Design review of a minibinder against Campylobacter jejuni thiamine-phosphate synthase

The binder covered a mostly helical patch of thiamine-phosphate synthase, where leucines, alanines and a tyrosine lay among a few charged side chains. All structures were computed, and every effect on binding described here came from calculation rather than measurement.

Target sequence: MKNKLDLSLYLVATKGSKSEECFLNTLENAIKGGVSIIQLREKELNAREFYKLGLKVQKLCKSYKIPFLINDRVDIALALDADGVHLGQEDLEAKLARKLLGDEKIIGLSLKKLEQLEFIQGVNYLGCGAIKATPTKESSLLSLELLSQICDKSPIGVVAIGGIDKEALVELKGINLSGVAVVRAIMDAKDAFLAAKELKRKIYENLSLK

Starting binder, 88 residues: SRREKALRRLKGFLELIRELPPESSLDSIDFIKAVFKEILGEDYEKDKEKFEEFFSTLGDLVNAYRRGDEEEARRLVERAREILRELS

The two are predicted to dock like this:
Amino acid sequence: MKNKLDLSLYLVATKGSKSEECFLNTLENAIKGGVSIIQLREKELNAREFYKLGLKVQKLCKSYKIPFLINDRVDIALALDADGVHLGQEDLEAKLARKLLGDEKIIGLSLKKLEQLEFIQGVNYLGCGAIKATPTKESSLLSLELLSQICDKSPIGVVAIGGIDKEALVELKGINLSGVAVVRAIMDAKDAFLAAKELKRKIYENLSLK
Amino acid sequence: SRREKALRRLKGFLELIRELPPESSLDSIDFIKAVFKEILGEDYEKDKEKFEEFFSTLGDLVNAYRRGDEEEARRLVERAREILRELS
Repeated sequence: MKNKLDLSLYLVATKGSKSEECFLNTLENAIKGGVSIIQLREKELNAREFYKLGLKVQKLCKSYKIPFLINDRVDIALALDADGVHLGQEDLEAKLARKLLGDEKIIGLSLKKLEQLEFIQGVNYLGCGAIKATPTKESSLLSLELLSQICDKSPIGVVAIGGIDKEALVELKGINLSGVAVVRAIMDAKDAFLAAKELKRKIYENLSLK
Repeated sequence: SRREKALRRLKGFLELIRELPPESSLDSIDFIKAVFKEILGEDYEKDKEKFEEFFSTLGDLVNAYRRGDEEEARRLVERAREILRELS
């Protein structure tokens, strides 16, 4: 059976300095506001810390039937039996990750150049960015022209990421995206529910998701 | 089943070790052992010798890779696979 993946409002989450309770409440409110998929991204936690946090996020996502993905760490995804992973170009090859994870897990891949479309076997969606400068990740900017070319040529869904806020959504109008991914627009919001709800509304007003 | 899923995930770990450079992996093996011991509960205890041998074999495999001992690494991979088949 084919899985239909809702990429419309994709939350990439890092606990950072939040208490665990605050972090989980933020995620729950974001889900209630319209987040459709969550990736846990932890670059500074050791394996035990990442796994323990992942169990709690996974439980929350499962209760709302939200796909739960792990950033980079295929080992942590295996230990959690997560719904999938999101990989960068420097991580394990996607084809190999598919072999290790099996046919039913979600694999996302960051992509920055048209020629990288040749190496997406086994991938369910692409993440393309950064669209605007962001403190969250040091990364070169991707022009809207290149993003549009990638979306037009890609056989799989594309999610725009990097510096996405409500204003950036207007600039993405007309690009054949499957969704947008946000970090700080929700994680640093005063009210994660309202932030997610407003982003979801702006996505539907400005993007023709397919 | 829970057991079948756990064994597939352990196979994934074996194959992941083969694909990644064997830097400081021994702590990860102890962590993974603790995770699967908890997941499997009494199923682990029923086949304790085989599970313990599997994780010991993974540790030896990491050490063989660190030494550049390719022949020993191939033998240990095959032994680890055999143990998983016996546990199935």

On binder helix 1, Arg9 hydrogen-bonded to the backbone of target Leu78 and Ala79 and rested against Asp81. Phe13 covered target Asp75, Leu78 and Ala79, while Glu15, Leu16 and Glu19 reached a cluster formed by target Leu92, Leu96 and Leu100. On helix 2, Phe31 met target Ala47, Arg48 and Tyr51, and Val35 also touched Tyr51. All mutations were in the binder, and residues numbered 47 or higher here belong to the target. Each mutant was compared with the baseline, the best design up to that point.

Lysine in place of Phe13, with isoleucine in place of Glu19, had a strongly negative predicted effect. The mutant could not be placed reliably, so its contacts were unknown. Putting a charge where a ring had covered target Leu78 and Ala79 was a plausible cost, though the change beside Leu96 may have contributed.

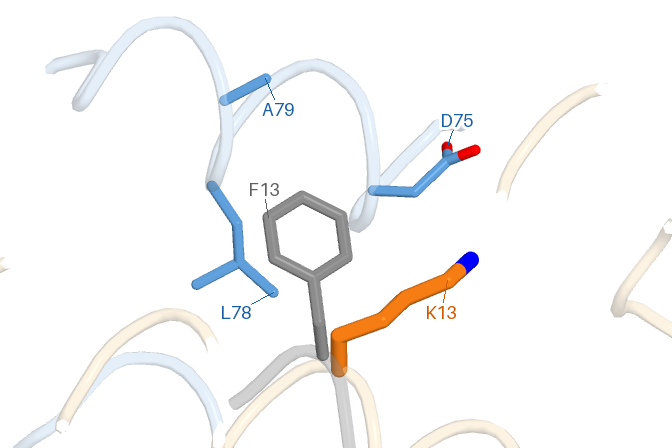
Lysine (orange) in place of Phe13 (gray), with target Asp75, Leu78 and Ala79 in blue. The close-ups each come from a single predicted structure, whose polar contacts are dashed; some don't hold up in repeat predictions, and the text doesn't count them.

Lysine in place of Phe13, now with glutamine in place of Leu16, was also strongly negative in the prediction. Leu16 had lain against target Val74, Asp75, Leu92 and Leu100. Making both positions polar probably disrupted the hydrophobic face of helix 1, and no dependable pose emerged.

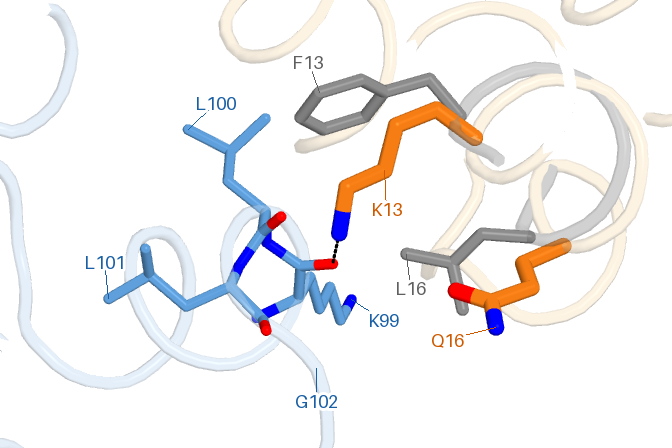
Lysine in place of Phe13 and glutamine in place of Leu16, with the old binder laid onto the new pose and target Lys99 through Gly102 drawn.

Valine in place of Glu19, methionine in place of Leu20 and alanine in place of Val35 had a positive predicted effect and became the baseline. Val19 kept the contact with target Leu96, perhaps suiting it better than a charged residue. Ala35 still met Tyr51, while Met20, in a loop, had no stable partner. Elsewhere, Ser28 gained a hydrogen bond to target Asp75 and Phe36 reached Ala79, as Phe13 eased away from Leu78 and Ala79. No single mutation could be credited.

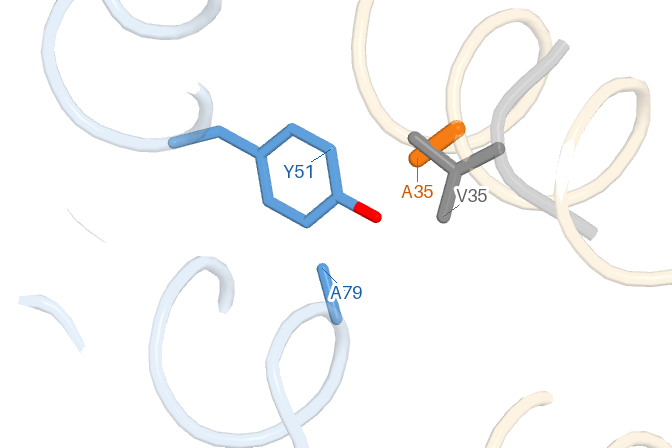
Alanine in place of Val35, with target Tyr51 and Ala79.

With arginine in place of Lys5 and leucine in place of Met20, the predicted effect was negative. Neither position held the target consistently before or after. Glu15 lost its contact with target Leu100, but the mutated sites offered no direct explanation.

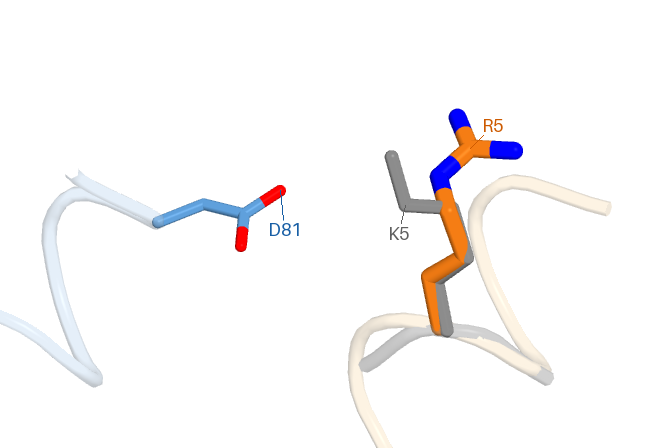
Arginine in place of Lys5, with target Asp81.

Glutamine in place of Asp30 and isoleucine in place of Ala35 gave a slightly positive predicted effect, and both were kept. The larger Ile35 may have covered target Tyr51 more fully, although Phe36 lost Ala79. Position 30 gave up only a glancing contact with Arg48.

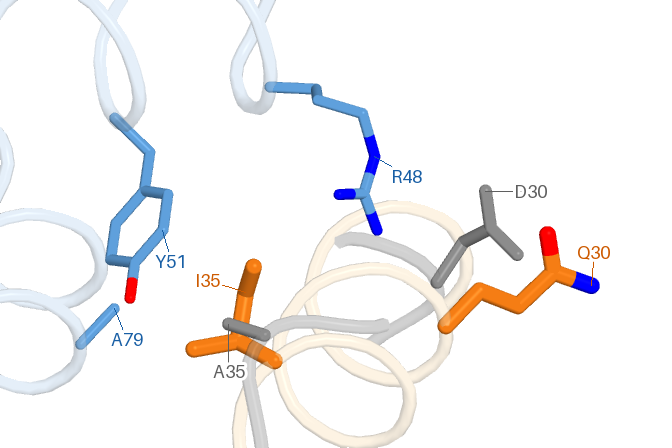
Isoleucine in place of Ala35 and glutamine in place of Asp30, with target Arg48, Tyr51 and Ala79.

For tyrosine in place of Phe13 and tryptophan in place of Val19, the predicted effect was strongly negative. Val19 had fitted against target Leu92 and Leu96, while Phe13 only grazed Asp75 and Leu78. The indole may have been too bulky or the hydroxyl awkward to bury, but the pose was too uncertain to tell.

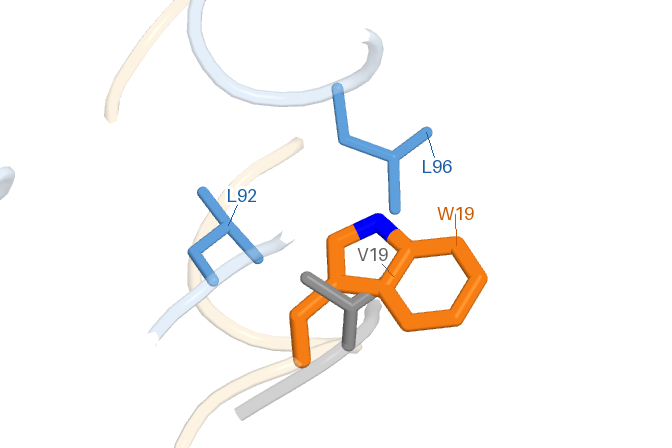
Tryptophan in place of Val19, with target Leu92 and Leu96.

Methionine in place of Gly12 and valine in place of Ile29 had a positive predicted effect and entered the baseline. Glycine had scarcely reached the target, whereas Met12 lay against Leu78, although Leu16 lost Leu92. Added hydrophobic contact and methionine's greater helix preference could explain the gain. Position 29 stayed off the interface, but its contribution was not isolated.

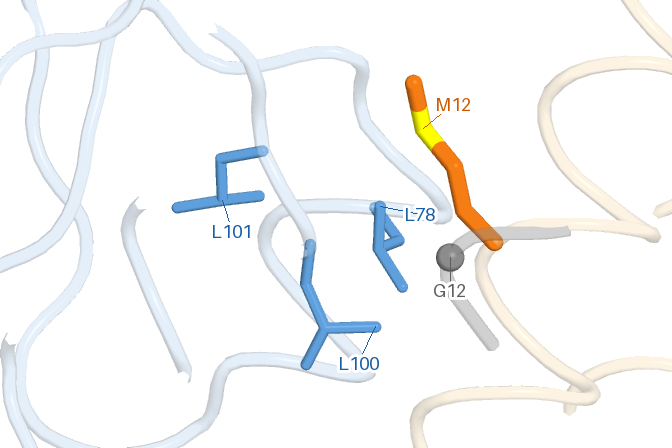
Methionine in place of Gly12, with target Leu78, Leu100 and Leu101.

Tryptophan in place of both Glu15 and Leu16 produced a large negative predicted effect. Glu15 had only brushed target Leu100, but Leu16 had nestled among Val74, Asp75, Leu78 and Leu100. That space may have been too tight for an indole, and the mutant found no convincing pose.

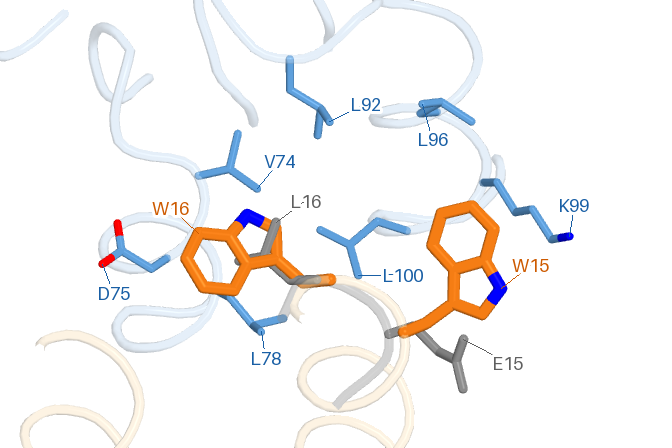
Tryptophan in place of Glu15 and Leu16, with target residues including Val74, Leu78 and Leu100.

The predicted effect of tryptophan in place of Met12 and tyrosine in place of Ser28 was likewise strongly negative. Rigid rings replaced a flexible chain on target Leu78 and a small hydrogen-bond donor to Asp75. Crowding was possible at either site, though no reliable structure confirmed it.

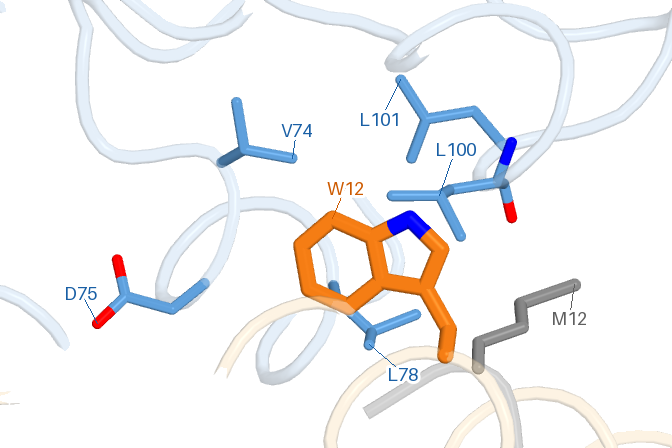
Tryptophan in place of Met12, with target residues including Leu78, Leu100 and Leu101.

Glutamine in place of Ser28, with isoleucine in place of Val29, had a strongly negative predicted effect. Yet Gln28 kept the hydrogen bond to target Asp75 and added one to Arg73, Met12 gained Leu101, and Leu16 regained Leu92. Ile29 made no lasting contact, and Phe31 lost Arg48. These contacts did not readily explain so large a setback.

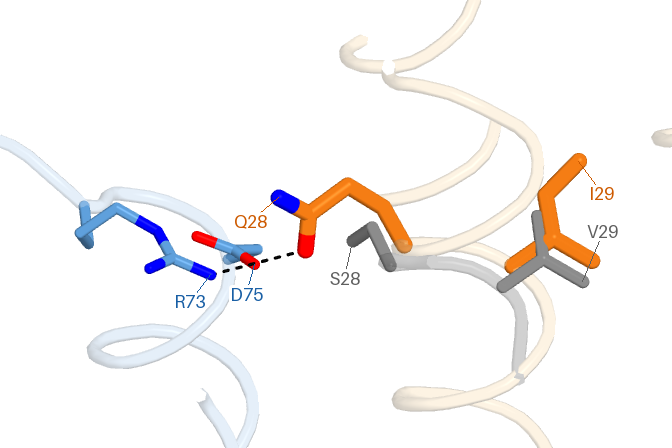
Glutamine in place of Ser28 and isoleucine in place of Val29, with target Arg73 and Asp75.

Tyrosine in place of Lys5 and leucine in place of both Phe31 and Ile35 gave a strongly negative prediction. In the baseline, Lys5 formed a salt bridge with target Asp81, Ile35 touched Tyr51, and Phe31 spanned Ala47, Arg48, Tyr51, Ile76 and Ala79. Losing the broad ring or the charge pair may explain why the mutant could not be placed with confidence.

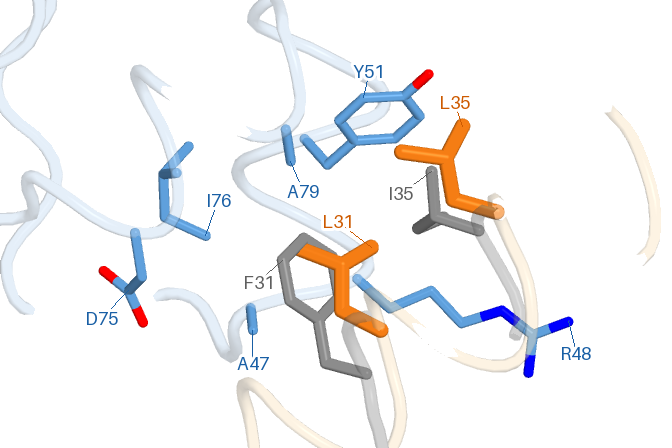
Leucine in place of Phe31 and Ile35, with target residues including Arg48, Tyr51 and Ile76.

Arginine in place of Glu4, with alanine in place of both Val19 and Ile35, had an essentially neutral predicted effect, so the baseline stood. Position 4 stayed off the interface, and the alanines still reached target Leu96 and Tyr51. New contacts from Met12, Phe13 and Phe36 may have offset the loss of Leu92 at position 19 and of a salt bridge between Glu38 and target Arg48.

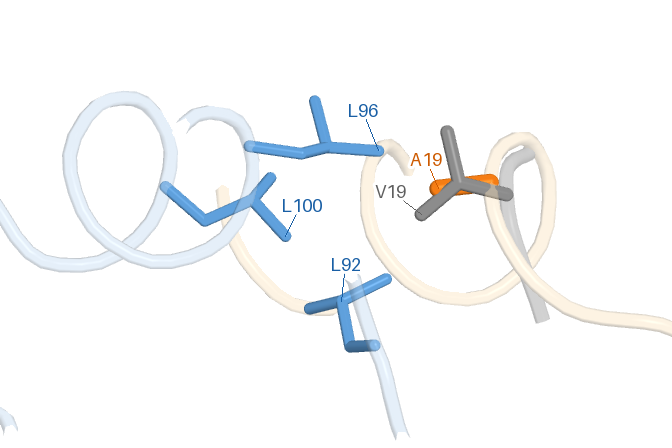
Alanine in place of Val19, with target Leu92, Leu96 and Leu100.

With tyrosine in place of both Phe13 and Glu15, and asparagine in place of Leu16, the predicted effect was strongly negative. Asn16 retained only target Leu100, losing Val74, Asp75 and Leu78, and neither tyrosine engaged firmly. Met12 also lost Leu78. Despite new contacts elsewhere, a short polar residue seemed a poor substitute for this leucine.

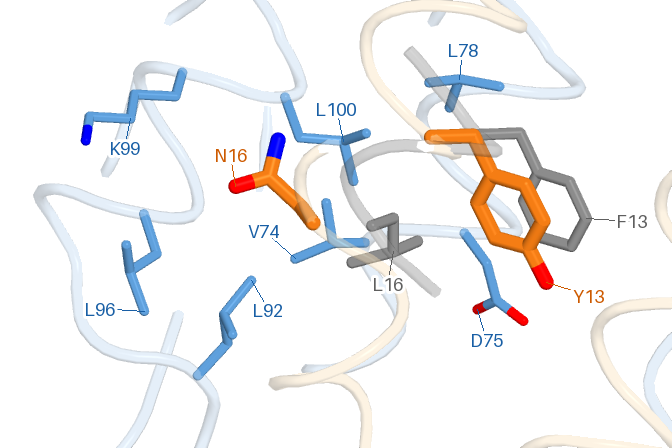
Asparagine in place of Leu16 and tyrosine in place of Phe13, with target residues including Val74, Leu78 and Leu100.

Leucine in place of Glu15 and tyrosine in place of Ile39 had a large negative predicted effect. Leu15 settled against target Leu100, but Tyr39 lost the isoleucine's faint contacts with Tyr51 and Ala79, and the Glu38 salt bridge to Arg48 disappeared. Helix 2 may have been disturbed, though the cause remained unclear.

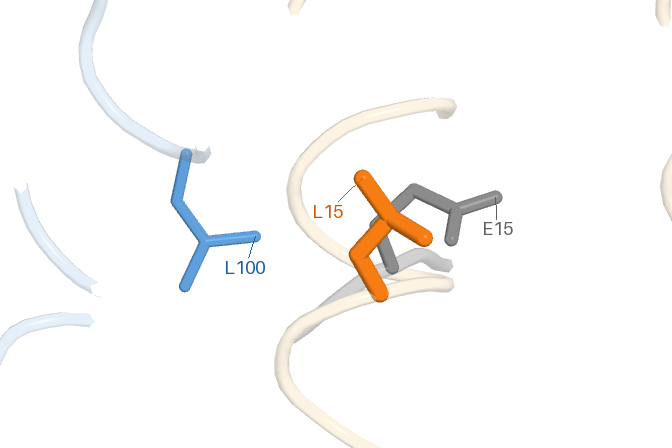
Leucine in place of Glu15, with target Leu100.

For tyrosine in place of Arg9 and arginine in place of Phe31, the prediction was strongly negative, with no trustworthy pose. The mutations removed both the side chain that hydrogen-bonded to the target backbone and the ring beside Tyr51. Either loss could have been responsible.

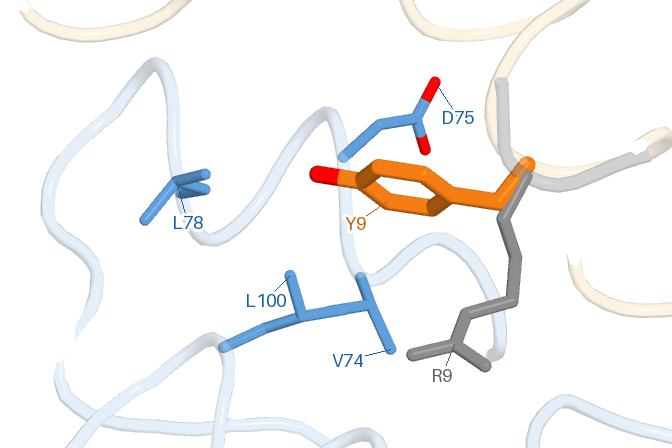
Tyrosine in place of Arg9, with the old binder laid onto the new pose and target Val74, Asp75, Leu78 and Leu100 drawn.

Methionine in place of Ile32 and alanine in place of Ile35 had a positive predicted effect and were carried forward. Ile32 had only skimmed target Asp75 and Ala79, whereas Met32 lay against both. Ala35 kept Tyr51, Phe13 regained Asp75, and Phe36 returned to Ala79. The unbranched methionine probably reached farther, while alanine may have left room for Phe36, whose contact appeared each time Ala35 was introduced.

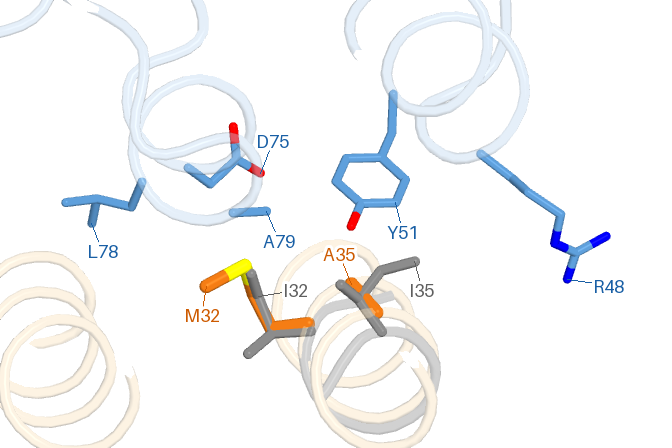
Alanine in place of Ile35 and methionine in place of Ile32, with target residues including Tyr51, Asp75 and Ala79.

Phenylalanine in place of both Met12 and Glu15, with tyrosine in place of Met32, gave a strongly negative predicted effect. The flexible originals had rested on target Leu78, Leu100, Asp75 and Ala79. Stiff rings may have fitted these surfaces poorly, and the binder's placement became uncertain.

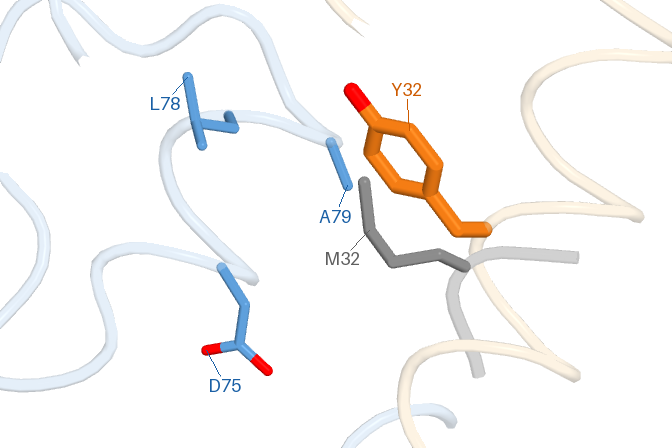
Tyrosine in place of Met32, with target Asp75, Leu78 and Ala79.

The best design carried Met12, Val19, Met20, Val29, Gln30, Met32 and Ala35, whose combined predicted effect relative to the start was strongly positive.

Final binder: SRREKALRRLKMFLELIRVMPPESSLDSVQFMKAAFKEILGEDYEKDKEKFEEFFSTLGDLVNAYRRGDEEEARRLVERAREILRELS

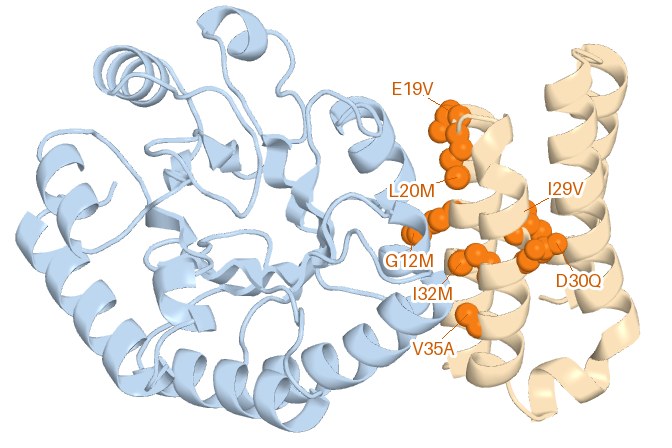
The final complex, with the target in pale blue, the binder in pale orange and side chains that differ from the start as orange spheres.

The predictions favored a binder with arginine at position 9 for the target backbone at Leu78 and Ala79, leucine at 16 against Val74 and Leu100, and phenylalanine at 31 beside Tyr51. Around these, they favored flexible methionines at 12 and 32, a small hydrogen-bond donor at 28 for target Asp75, phenylalanines at 13 and 36, and modest nonpolar side chains at 19 and 35. They disfavored new aromatic bulk across this face and polar or charged replacements at 13, 16 and 31, and extra contacts alone did not ensure a gain. Because every mutant combined mutations, these preferences for individual positions remained inferences.